# A nanobody against a type I restriction enzyme R protein N-terminal domain-containing protein

The starting nanobody sits across a helix and a strand of its target, a type I restriction enzyme R protein N-terminal domain-containing protein from Bacteroidota. Its CDR3 loop pairs with the strand, backbone to backbone, while all three CDRs and the framework meet the helix. All structures and binding effects here are computed, not measured, and may be mistaken.

Target: MFSPTPLNLPPFKARISKKNNAIYIFDELRKKELVLTPEEWVRQHWINYLSMIKNYPKALMNIEGGLRLNSLQRRSDLLIYNSKGHKIVLAEFKAPHVKITQKVFEQIANYNSVHRIPYLLVSNGINHYYCKVDFDRESYEFIEEIPAYEEIG

Starting design: QVQLQESGGGLVQAGGSLRLTCALSERISDDDSVGWFRQPPGKEREFVASLSGSGDDAHYTDSVKGRFTISRDNAENTLYLQMNSLKTEDTAVYYCAALLFNFGRYSYFRRYWGQGTQVTVSS

Numbering is sequential along each chain, and residues belong to the nanobody unless marked as the target's. Each trial makes replacements in the incumbent, the best design so far.

## CDR3 and CDR1 along the helix

Trial 1: What do F101H and R111S do together in CDR3?

Result: The variant ranks far lower and is dropped. F101 rested against target Q102 and F105, while R111 hydrogen-bonded to target N110 and paired backbones with target E138. No reliable pose emerges, and either smaller side chain could be responsible.

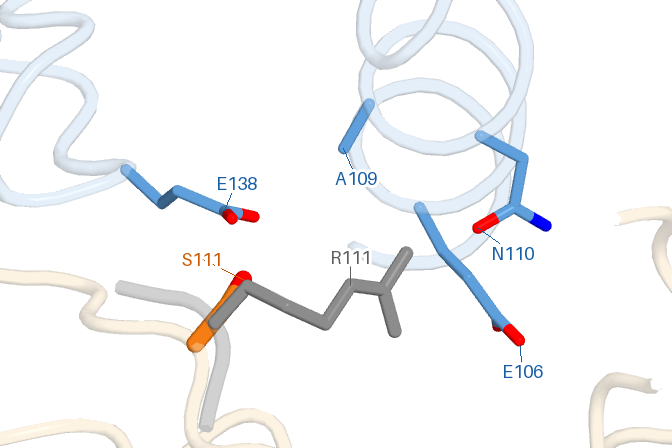
R111S overlaid on the earlier pose near target N110 and E138, with the old side chain gray, the new one orange and target residues blue. The close-ups each come from a single predicted structure, whose polar contacts are dashed; the discussion ignores those that don't recur across predictions.

Trial 2: How does D31N in CDR1 fare?

Result: Predicted binding is about the same, so D31 stays. The aspartate lies against target Q102, whereas the neutral asparagine only grazes it, suggesting that neither the charge nor this contact matters much.

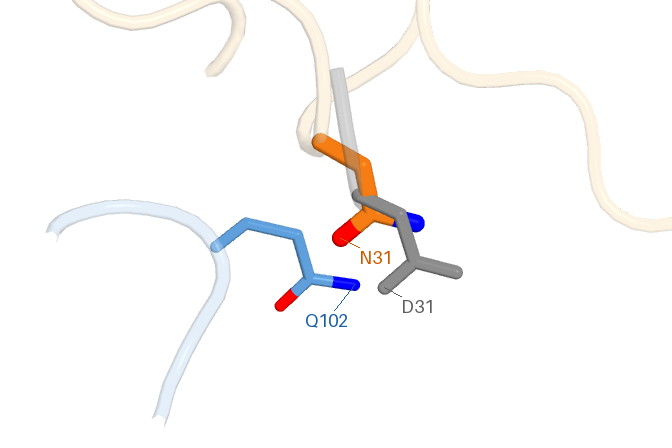
D31N beside target Q102.

## CDR2 and the CDR3 aromatics

Trial 3: What follows from S50D in CDR2?

Result: This is a much poorer predicted binder, and serine stays. S50 hydrogen-bonded to target E106, and the variant cannot be placed confidently. A carboxylate so near that glutamate is probably repelled.

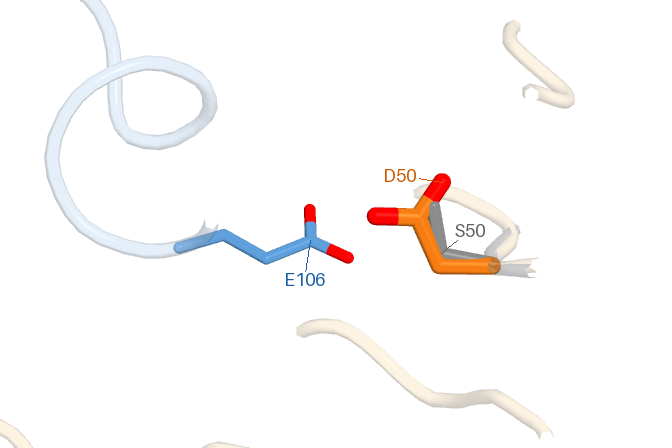
S50D overlaid on the earlier pose near target E106.

Trial 4: What about F101W with F103Y?

Result: The pair ranks higher and becomes the incumbent. The larger W101 ring keeps target Q102 and F105 and also reaches target F142. F103 only brushed target Q102 and F142, but Y103, with its added hydroxyl, hydrogen-bonds to that glutamine. Either gain may offset two lost hydrogen bonds, from S33 to target E106 and from R110 to target S139.

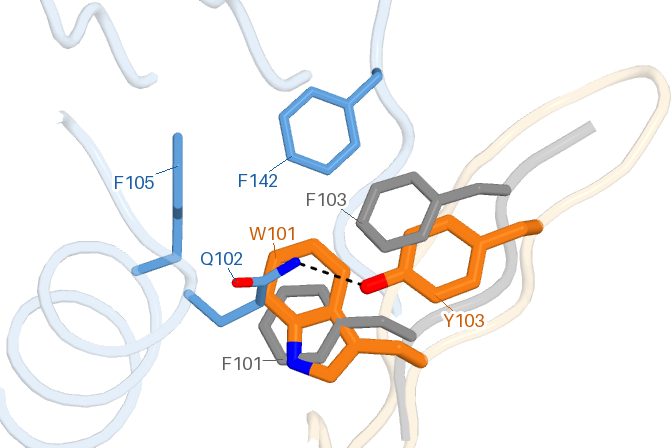
F101W and F103Y with target Q102, F105 and F142.

Trial 5: How does S50D behave in this incumbent?

Result: Predicted binding is far weaker, and the replacement is discarded. S50 has no consistent contact here, while D50 sits near the negative charge of target E106, pointing to repulsion more than a missing bond. Elsewhere, E44 gains packing with target V114 and D57 loses it with target K103.

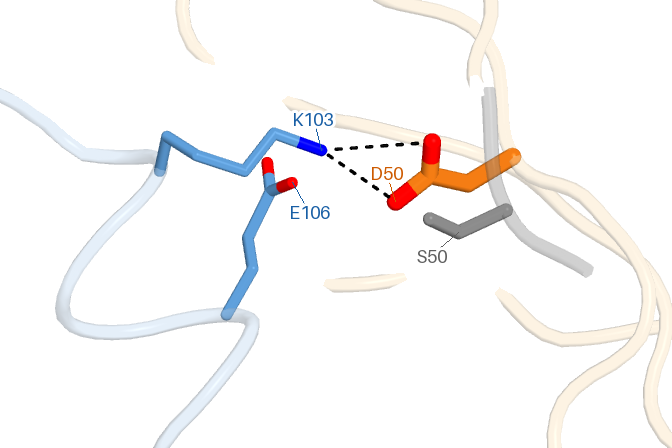
S50D with target K103 and E106.

## The loop before the target strand

Trial 6: What does R110Q change?

Result: The design ranks lower, so arginine remains. Both side chains lie against target R137 and S139. Glutamine adds a hydrogen bond to the backbone of target R137, and R111 gains packing with target E138, though D57 loses its packing with target K103. These contacts do not readily explain the decline.

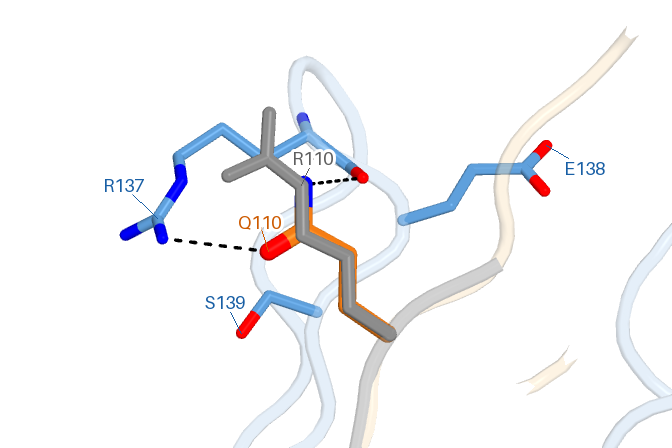
R110Q with target R137, E138 and S139.

## CDR3 opposite target E106

Trial 7: What happens with L99E and Y103G?

Result: The variant ranks far lower and is set aside. L99 touched target E106 and Y103 hydrogen-bonded to target Q102, but now no dependable pose is found. Glycine removes the ring and may loosen the loop, and the long, charged glutamate may fit poorly. Their effects cannot be separated.

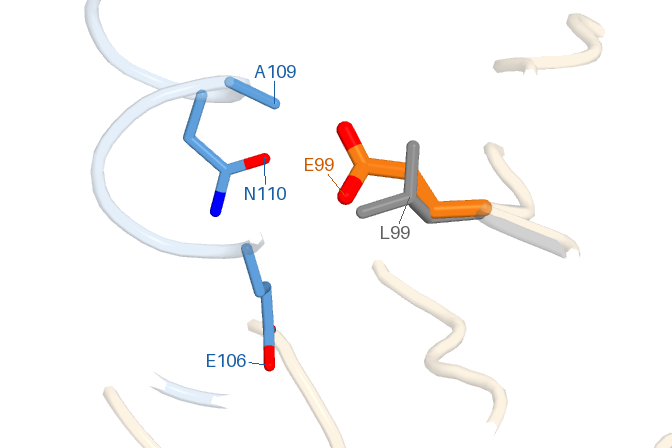
L99E overlaid on the earlier pose near target E106, A109 and N110.

Trial 8: What happens with L99D?

Result: Predicted binding is stronger, and D99 is carried forward. Like leucine, it rests against target E106, although now two negative charges are close. The benefit may be indirect: S33 regains its hydrogen bond to target E106, D31 trades packing for a backbone hydrogen bond with target Q102, and E44 meets target V114. D57 loses its salt bridge and packing with target K103.

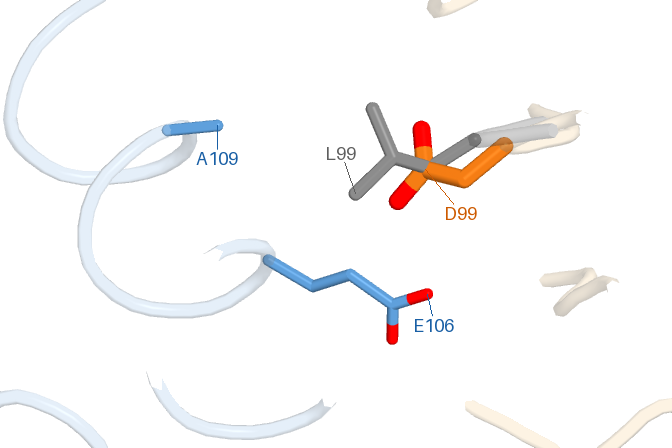
L99D with target E106 and A109.

## CDR3 along the target strand

Trial 9: Where does F109R leave the design?

Result: It ranks far below the incumbent, which stands. F109 lay against target F105, E106, A109 and Y140, pairing backbones with the last. The variant has no trustworthy pose; arginine probably suits this largely nonpolar patch poorly.

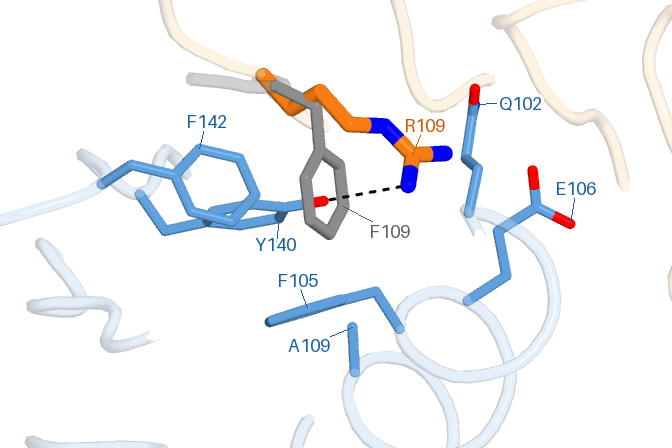
F109R with target F105, E106, A109 and Y140.

Trial 10: How do F109Y and R110S fare?

Result: They make a much poorer predicted binder, and neither is kept. F109 bridged helix and strand, and R110 touched target R137 and S139; the new contacts are uncertain. Burying a hydroxyl could be costly, as could losing arginine's reach.

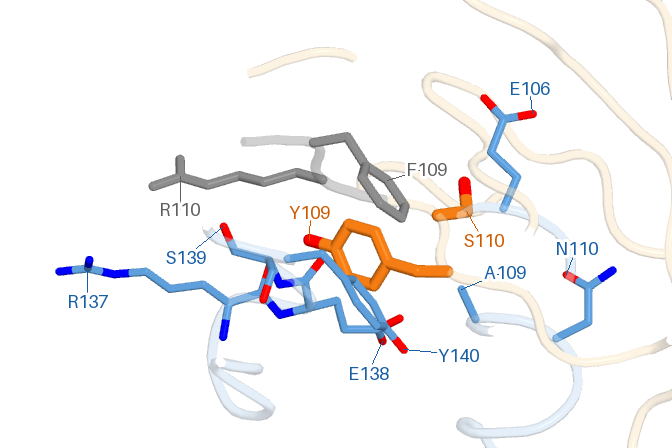
F109Y and R110S overlaid on the earlier pose near target A109, R137, S139 and Y140.

Trial 11: What comes of S107T with Y108R?

Result: Predicted binding is much weaker, leaving the incumbent in place. T107 keeps serine's backbone bond and packing with target F142, and R108 lies against target E141 as tyrosine did, with no salt bridge appearing. Y103 loses its packing with target Q102, but that hardly explains so large a drop.

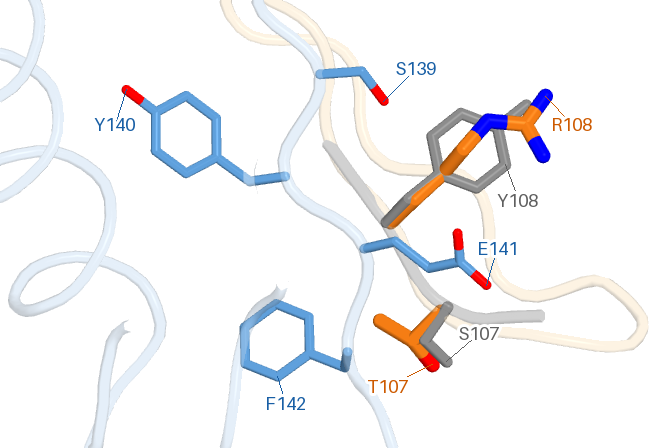
S107T and Y108R with target E141 and F142.

## CDR1 and CDR3 across helix and strand

Trial 12: What is the effect of S33K?

Result: The design ranks far lower, so S33 stays. Serine hydrogen-bonded to target E106, and with lysine no convincing pose forms. Although its charge complements glutamate, lysine may be too long for this space.

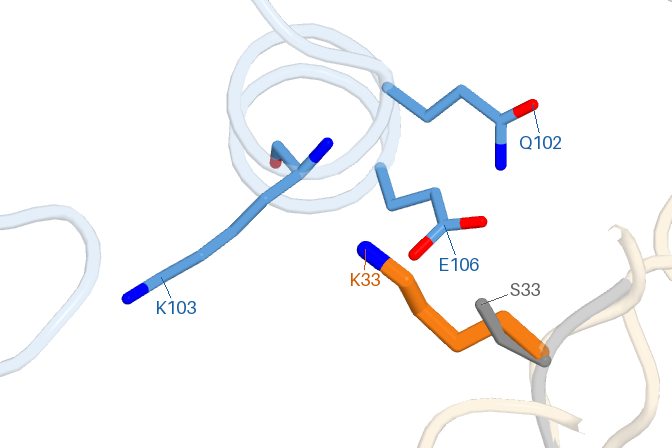
S33K overlaid on the earlier pose near target Q102, K103 and E106.

Trial 13: What do Y108R and R111N do?

Result: Predicted binding is far weaker, and both are dropped. Y108 touched target E141, while R111 linked helix and strand through hydrogen bonds to target N110 and the backbones of target E106 and E138. The variant cannot be placed reliably. Asparagine may be too short for that span, though Y108R could also contribute.

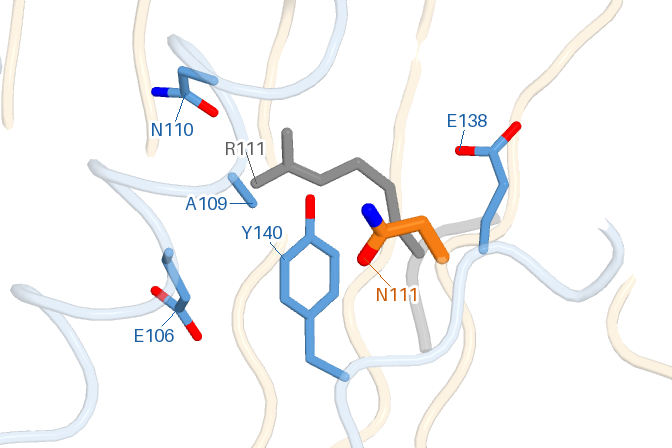
R111N overlaid on the earlier pose near target E106, N110 and E138.

Trial 14: How does D31N with S107P compare?

Result: This is a better predicted binder and the new incumbent. N31 keeps the backbone hydrogen bond to target Q102, and P107 keeps serine's backbone bond and packing with target F142. F109 loses contact with target E106. The contacts offer little explanation, but proline may stiffen CDR3 in its pairing shape. D31N alone made little difference, which hints at the proline, though that was in an earlier design.

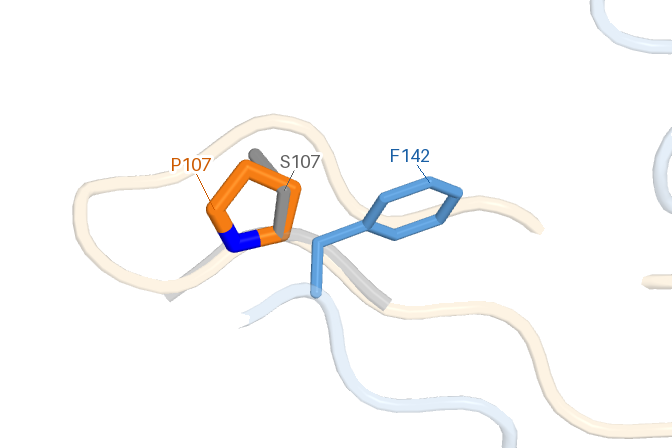
S107P beside target F142.

Trial 15: What follows from D99R and F109I?

Result: The pair ranks far lower and is not kept. D99 touched target E106, and F109 covered target F105, A109 and Y140; the variant's pose is uncertain. Arginine may crowd the helix, or branched isoleucine may be a poor substitute for a flat ring.

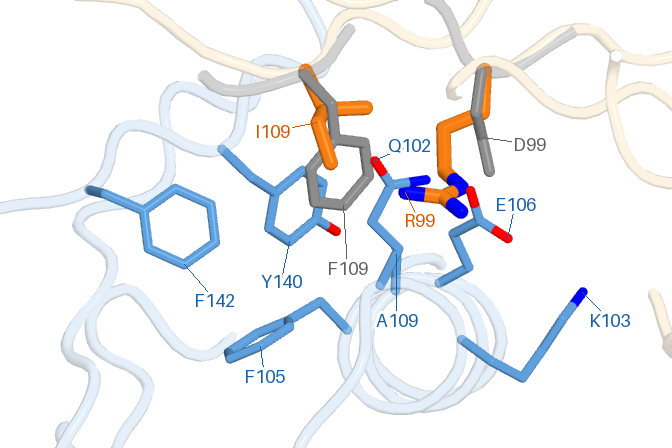
D99R and F109I overlaid on the earlier pose near target F105, E106, A109 and Y140.

## The whole interface

The best design comes from trial 14. It carries D31N, L99D, F101W, F103Y and S107P, and ranks far higher than the start, with a confidently predicted interface.

Final design: QVQLQESGGGLVQAGGSLRLTCALSERISDNDSVGWFRQPPGKEREFVASLSGSGDDAHYTDSVKGRFTISRDNAENTLYLQMNSLKTEDTAVYYCAADLWNYGRYPYFRRYWGQGTQVTVSS

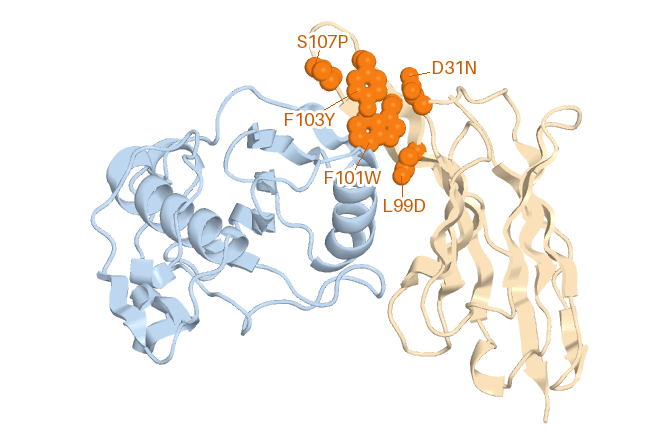
The final complex, with the target pale blue, the nanobody pale orange and side chains that differ from the start as orange spheres.

The predictions favor a CDR3 whose positions 107, 109 and 111 pair backbones with target F142, Y140 and E138. Along that stretch they prefer proline at 107, tyrosine at 108, phenylalanine at 109 and arginines at 110 and 111. Toward the helix, they favor the aromatic pair W101 and Y103 near target Q102, and short polar side chains at 33, 50 and 99 around target K103 and E106. Several of these preferences rest on paired replacements.

Single replacements argue against lysine at 33, aspartate at 50, arginine at 109 and, less sharply, glutamine at 110. Every pair that shortens R111 or includes Y108R also ranks far lower. Charge alone is a poor guide: near target E106, aspartate strengthens predicted binding at position 99 but greatly weakens it at 50.